# Variants of a minibinder against an EVE domain-containing protein

Target, an EVE domain-containing protein: MAKWLVKTEPSECSIDDFADKSGGSIPWDGVRNYQARNFMAQMAEGDEVFIYHSSCKHIGIAGIVTVTRSAYPDPSQFDPESPYHDSKSTPEKPRWQAVDMAFERKLPRLIPLDELKALPGLDNLPLVKKGSRLSVMPVSDEEWQIILKQAG

Starting minibinder: ESLRDRIFAIIMKILIQIISEFLNDIQEEAQRRIRRGEDVEENEEILQIVGDFNRILNYIDAYLYVNYPAYRRLFDAYPDPQ

Backbone model:
């Protein structure tokens, strides 16, 4: 099973929003970066995903969700009312993908970005690279375990 | 920030987007040819090269984001594309 990390603003979608929908799935849509989309296309049902809260008071890894539906065309790309609308997308050639994810658990504590930057073994994780804006990334099994150990 | 800094930041954002779209077109064509069994080894190498260039673009974007406040501010109104 592959492991991933995704960034979100908690006001838009937080680990608590996943927890409140226990037993249900939330579409992870609105991804509009080609590299992030390419990673989304590689996700499979049962893959585990860290939820990273960004652009908020308490920035860090907050919890884990599970992929419940592999990549499908993101419906917001076709909706002119959506901020994620893409006029170049057509149903015959969709440009963007979504997955569905469901709550697995909250970490015992949020792991702040500053702690992640100090951990040996995470140097290649885009999350800790200075200035990186990538919102979807793979996490190796070794990186995953390092992060879980830090969480306690 | 100066008008020059704002114009430079906008141009750099657009240029990175244009290059990213061009790399995506190359990727999709290479993937299509691989699915059809056409020049598979060559097209797998092309995908590797596209990956290398995407990493280079990521470093450039990160450099601009850290060192160029006008560039960073272009993302503050909608801070994280998902």
């Amino acid at each position: 099973m592959a492991k991933w990390l995704v960034k979100t603003e908690p006001s838009e979608c937080s680990i608590d929003d996943f927890a409140d929908k226990s037993g249900g799935s939330i579409p992870w849509d609105g991804v509009r970066n080609y590299q992030a989309r390419n990673f989304m296309a590689q996700m499979a049902e049962g893959d585990e995903v860290f939820i990273y809260h960004s652009s908020c008071k308490h920035i860090g890894i907050a919890g884990i969700v599970t992929v419940t539906r592999s990549a499908y065309p993101d419906p917001s790309q076709f909706d002119p009312e959506s901020p994620y609308h893409d006029s170049k997308s057509t149903p015959e050639k969709p440009r963007w993908q979504a997955v569905d994810m469901a709550f697995e658990r909250k970490l015992p504590r949020l792991i702040p970005l500053d702690e992640l930057k100090a951990l040996p073994g995470l140097d290649n994780l885009p999350l800790v690279k200075k200035g990186s804006r990538l919102s979807v990334m793979p996490v190796s099994d070794e990186e995953w375990q390092i992060i879980l150990k830090q969480a306690g | 920030e100066s008008l020059r800094d704002r114009i430079f930041a906008i141009i750099m954002k657009i240029l990175i987007q244009i290059i990213s779209e061009f790399l995506n077109d190359i990727q999709e064509e290479a993937q299509r040819r691989i699915r059809r069994g056409e020049d598979v080894e060559e097209n797998e190498e092309i995908l590797q090269i596209v990956g290398d260039f995407n990493r280079i673009l990521n470093y450039i974007d990160a450099y601009l984001y850290v060192n160029y406040p006008a560039y960073r501010r272009l993302f503050d109104a909608y801070p994280d594309p998902q």

All structures and outcomes here were computed rather than measured, and every statement about binding rests on how a predicted interface scored.

## 1. V66Q/P79N

The binder variant V66Q/P79N scored far below the starting design, which remained the current lead. V66, on helix 2, had packed against target K130, while loop residue P79 had only grazed target E9. The variant could not be placed reliably. Losing the nonpolar valine contact was a plausible cause, although neither swap was tested alone.

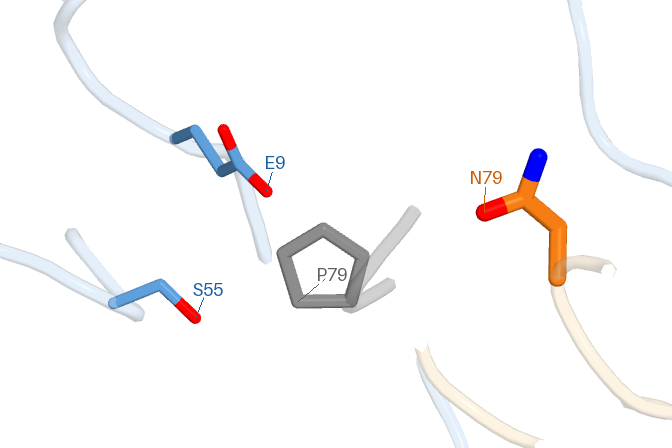
P79N near target E9 and S55, laid onto the earlier pose, with the old side chain gray, the new one orange and target residues blue. These views use one predicted model apiece and draw its polar contacts as dashes; the text goes by what most predictions agree on, which may be fewer bonds.

## 2. G51Q/Y59E

With G51Q/Y59E, the modelled interface improved, and both swaps were carried forward. Neither helix 2 position had touched the target consistently, and Q51 still did not. E59 brushed target K129, suggesting attraction between opposite charges, but so faint a contact did not fully explain the gain.

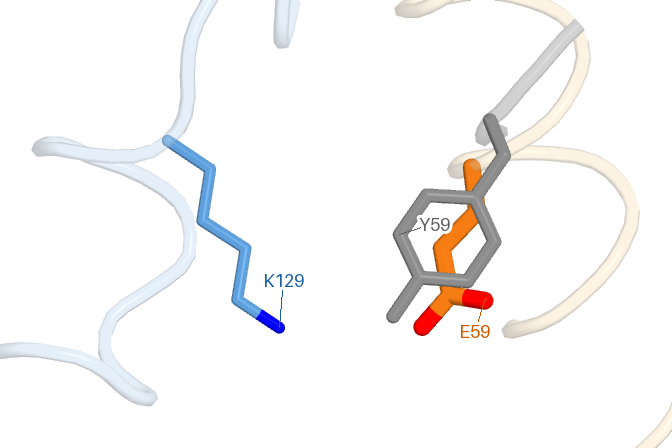
Y59E beside target K129.

## 3. N24Q/D61E

N24Q/D61E made the modelled interface deteriorate sharply and was discarded. N24, on helix 1, had rested against target Y34 and hydrogen-bonded to target R37, while D61, on helix 2, had formed a salt bridge with target R133. Each swap added just one methylene group, yet no dependable pose emerged, suggesting that reach mattered at one or both sites.

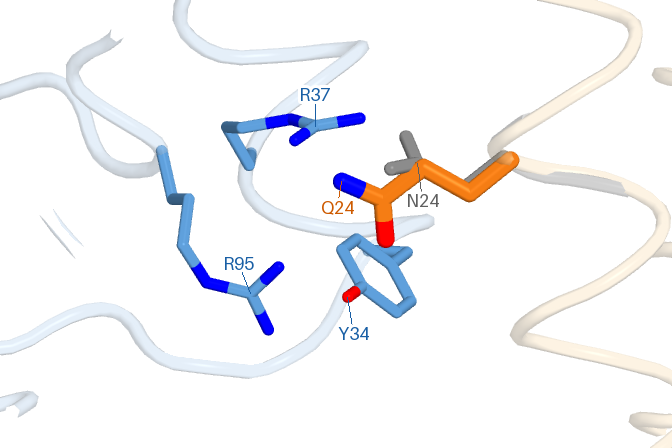
N24Q laid onto the earlier pose, with target Y34, R37 and R95.

## 4. V66M/F75W

V66M/F75W scored below the current lead and was dropped. M66 kept the valine's contact with target K130 and added target G131, and W75, on helix 3, lay against target R133 as F75 had. Elsewhere, binder Y65 reached target G131, but binder N54 lost its packing against target Q35. The larger side chains may have disturbed the fit along helix 2.

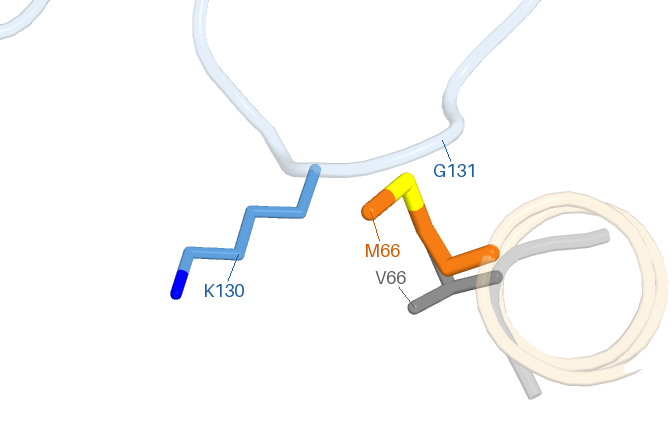
V66M beside target K130 and G131.

## 5. A62Q/Q82Y

After A62Q/Q82Y, the modelled interface deteriorated, so the current lead stood. On helix 2, Q62 extended the alanine's contact with target G131 to S132. At the binder's C-terminus, Y82 lost the glutamine's faint contacts with target K7, G30, V31 and S135. Binder E28 gained a salt bridge with target R37, but glutamine at 62 may have crowded the target loop.

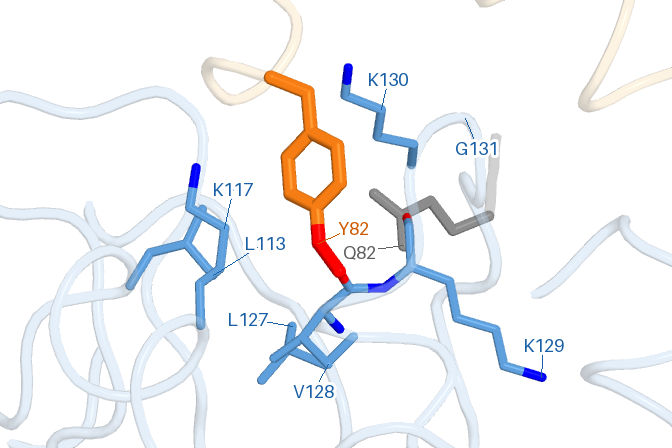
Q82Y with target L113, K117 and L127 to G131, the old binder laid onto the new pose.

## 6. Y65E/Y71L

The Y65E/Y71L variant scored far below the current lead and was set aside. Y65 had packed against target R133, which Y71 on helix 3 had only skimmed. No reliable pose was found. An aromatic ring offers arginine a broad, flat surface, which an opposite charge at 65 apparently could not replace.

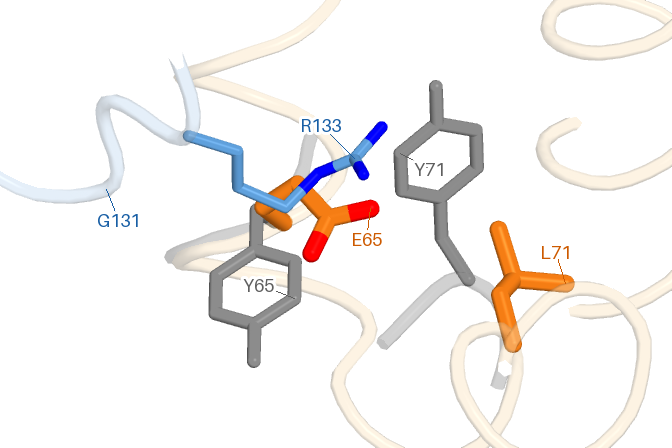
Y65E/Y71L laid onto the earlier pose, with target G131 and R133.

## 7. S20Q/Y65S

S20Q/Y65S scored below the current lead and was not kept. On helix 1, Q20 turned a marginal contact with target Y34 into packing. S65, however, only brushed target G131 and R133, and the loss of the tyrosine's cover over that arginine probably outweighed any gain.

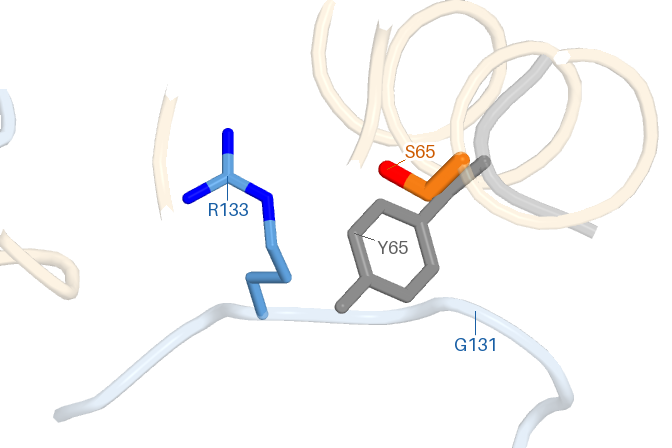
Y65S beside target G131 and R133.

## 8. Q27H/A62Q

With Q27H/A62Q, the modelled interface deteriorated greatly, and neither swap was retained. On helix 1, H27 leaned against target N38 where Q27 had made a hydrogen bond. Q62 again met target G131 and S132, and binder E28 again paired with target R37, this time in a shifted pose. The lost hydrogen bond may have added to crowding at 62.

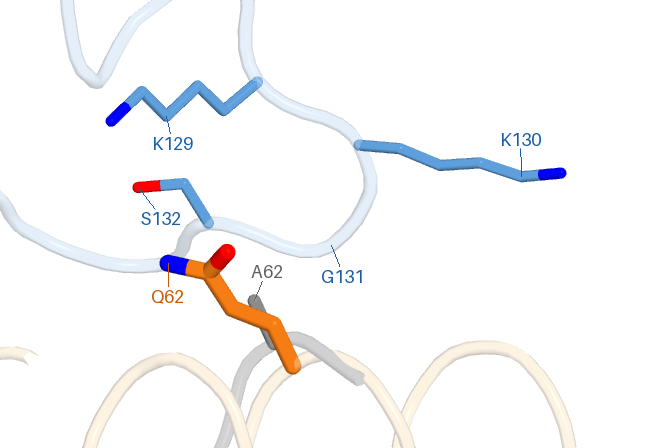
A62Q beside target K129, K130, G131 and S132.

## 9. E21M/A62Y

E21M/A62Y scored far below the current lead and was rejected. E21, on helix 1, had packed against and hydrogen-bonded to target Y34 while forming a salt bridge with target R95. Methionine removed that charge, and tyrosine put a large ring where alanine had met target G131. Either could explain why the binder had no trustworthy placement.

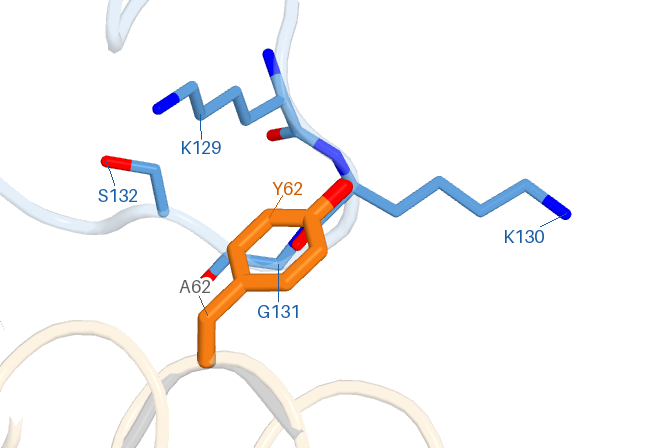
A62Y laid onto the earlier pose, with target K129 to S132.

## 10. D61Q/V66Q

Under D61Q/V66Q, the modelled interface deteriorated severely, leaving the current lead in place. The swaps removed the charge that had paired with target R133 and the nonpolar side chain that had met target K130. As in variant 1, which shared V66Q, the pose was uncertain, and the individual effects could not be separated.

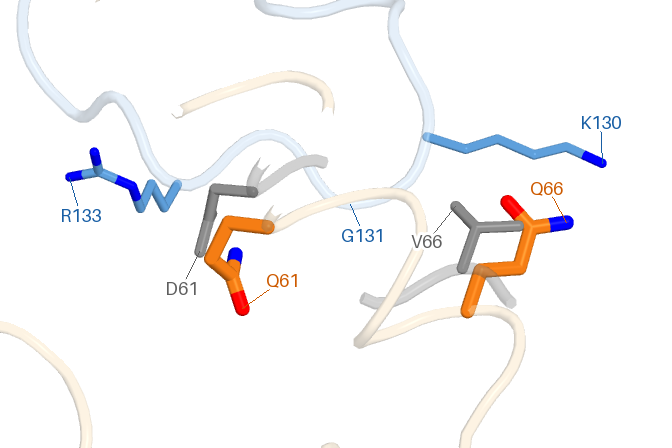
D61Q/V66Q with target K130, G131 and R133.

## 11. E21N/Y65Q

E21N/Y65Q scored far below the current lead and went no further. The binder adopted a different pose. N21 left target Y34 and R95 to lie against target K130 and hydrogen-bond to the G131 backbone. Q65 left target R133 to lie against target N33 and hydrogen-bond to the Y34 backbone. One or both original residues probably helped orient the helices.

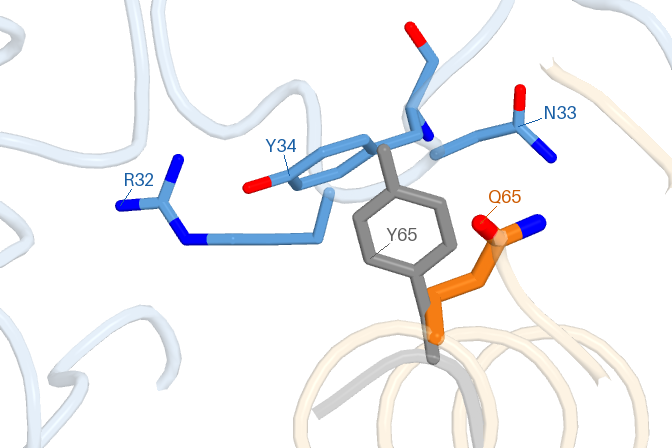
Y65Q with target R32, N33 and Y34, the old binder laid onto the new pose.

## 12. Q17M/E21D

Q17M/E21D scored about level with the current lead and was not adopted. Neither residue at helix 1 position 17 made a lasting contact. The shorter D21 kept the hydrogen bond to target Y34 but lost the packing against it and the salt bridge with target R95, suggesting that those two contacts were dispensable.

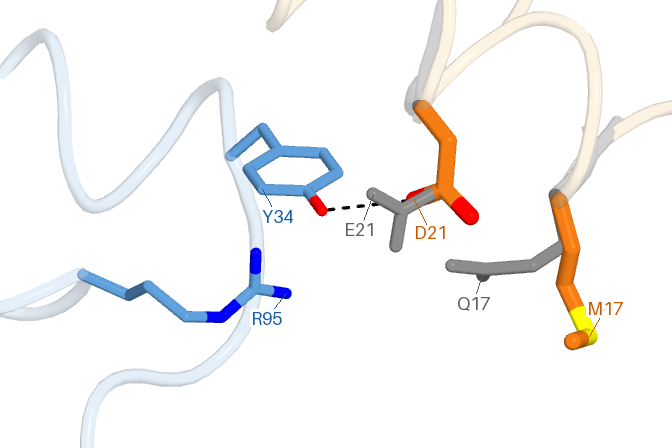
Q17M/E21D with target Y34 and R95.

## 13. Y65D/F75Q

With Y65D/F75Q, the modelled interface deteriorated steeply, and the pair was discarded. Both rings had packed against target R133, and their polar replacements gave no reliable pose. As in variant 6, an acid at 65 seemed a poor substitute for an aromatic surface.

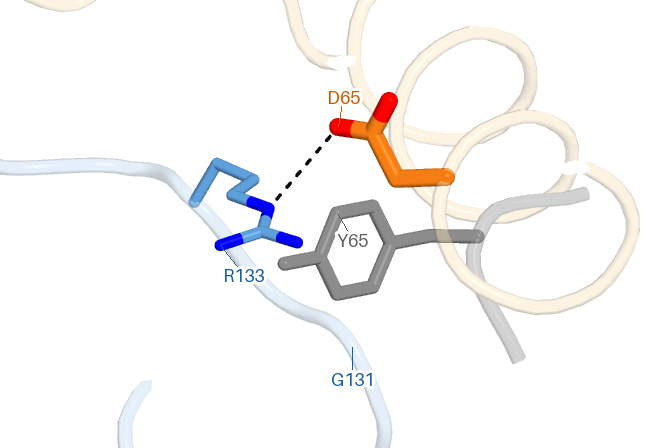
Y65D beside target G131 and R133.

## 14. S20F/E21F

S20F/E21F scored far below the current lead, which was retained. In a shifted pose, F20 lay against target Y34 and Q35 and hydrogen-bonded through its backbone to target N38, but F21 kept none of the glutamate's contacts. Binder N24 moved its packing from target Y34 to R37, Q27 traded its hydrogen bond with target N38 for bonds to that residue's backbone and target Q42, and binder N54 came off target Q35. The new contacts apparently did not repay the losses.

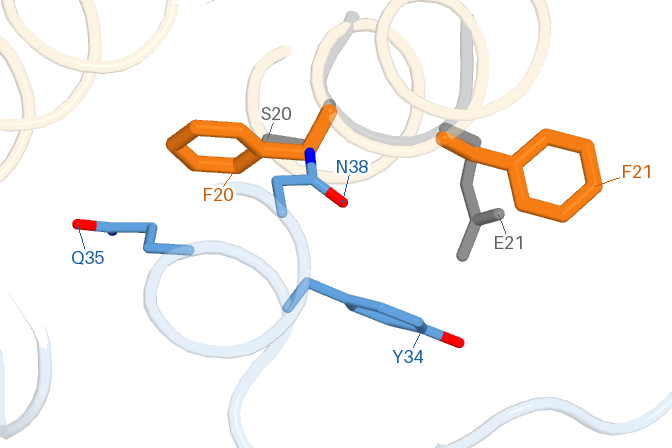
S20F/E21F with target Y34, Q35 and N38, the old binder laid onto the new pose.

## 15. S20N/D61S

S20N/D61S caused a large deterioration in the modelled interface and was dropped. N20 packed against target Y34, and binder E28 gained a salt bridge with target R37. However, S61 lost the salt bridge with target R133, and binder Y65 also stopped packing there. The aspartate may have held the arginine in position for the ring.

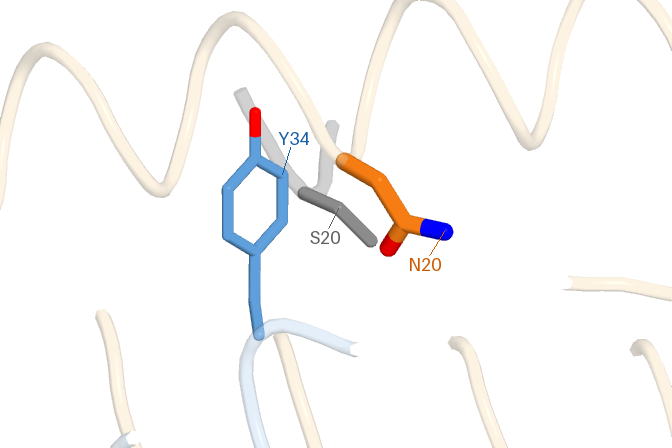
S20N beside target Y34.

## 16. N24F/Q82Y

With N24F/Q82Y, the modelled interface improved greatly, and this variant became the current lead. F24 replaced the asparagine's contacts with packing against target R37, N38, A41 and Q97, whereas Y82 merely grazed target R32. As the pose shifted, binder Q17 reached target Y34, and binder S20 hydrogen-bonded to target Q35 and, through its own backbone, to target N38. E21 lost its hydrogen bond to target Y34 and its salt bridge with target R95, and binder Q27 lost its earlier bond to target N38. The broad packing of F24 seemed the likelier cause, though it was never tested alone.

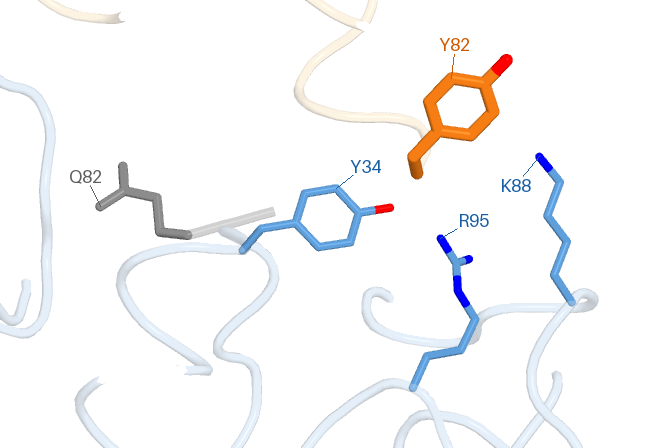
Q82Y with target Y34, K88 and R95, the old binder laid onto the new pose.

## 17. Q31T/R55Y

Q31T/R55Y scored roughly the same as the current lead and was not carried forward. On helix 1, T31 lost the glutamine's hydrogen bond to the backbone of target A41. On helix 2, Y55 preserved the arginine's contacts with target N124 and P126 and added a hydrogen bond to target K129. Binder E59 also packed against K129, while binder Q51 moved its packing from target Q42 to P138. Gains and losses appeared to balance.

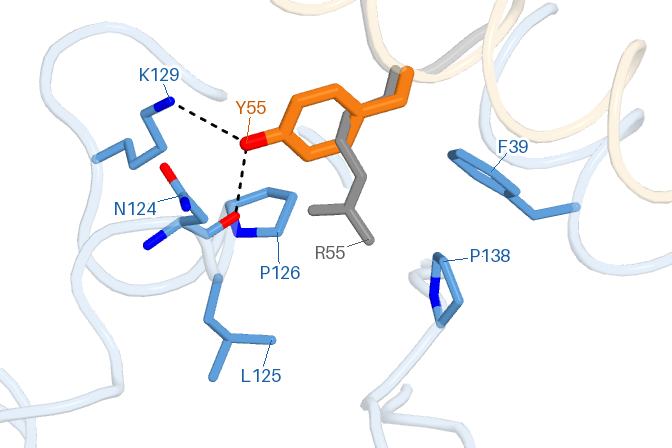
R55Y among target F39, N124, L125, P126, K129 and P138.

## What the predictions favored

Variant 16 was the best overall, scoring far above the start with N24F/G51Q/Y59E/Q82Y.

Final sequence: ESLRDRIFAIIMKILIQIISEFLFDIQEEAQRRIRRGEDVEENEEILQIVQDFNRILNEIDAYLYVNYPAYRRLFDAYPDPY

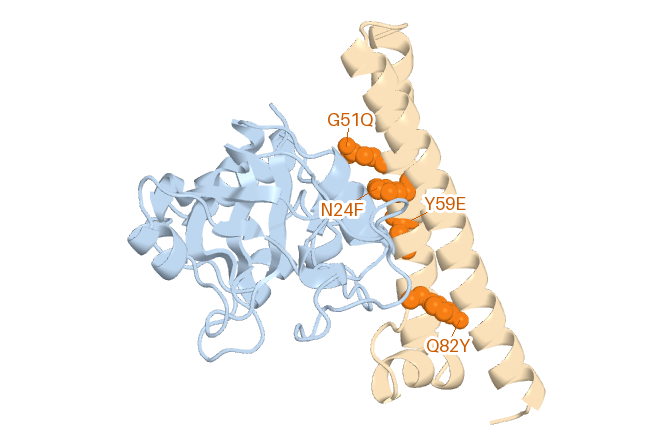
The final complex, with the target pale blue, the binder pale orange and side chains that differ from the start as orange spheres.

The predictions favored a binder spanning two target patches. At the target helix from Y34 to Q42, they favored an aromatic ring at binder position 24, surrounded by hydrogen bonds from Q17, S20, Q27, Q51 and N54. An acid also appeared preferable at 21, where glutamate finally paired with target R37.

At the target loop from K129 to L134, the favored binder offered E59 to K129, a compact nonpolar V66 to K130, a small A62 to G131 and S132, a hydrogen-bonding N58 to S132, and both D61 and aromatic Y65 to R133.

Because every swap came paired, these preferences remained inferences. The predictions argued against removing the acid at 21, replacing D61 even with glutamate, enlarging A62 or V66, and exchanging Y65 for a nonaromatic polar residue.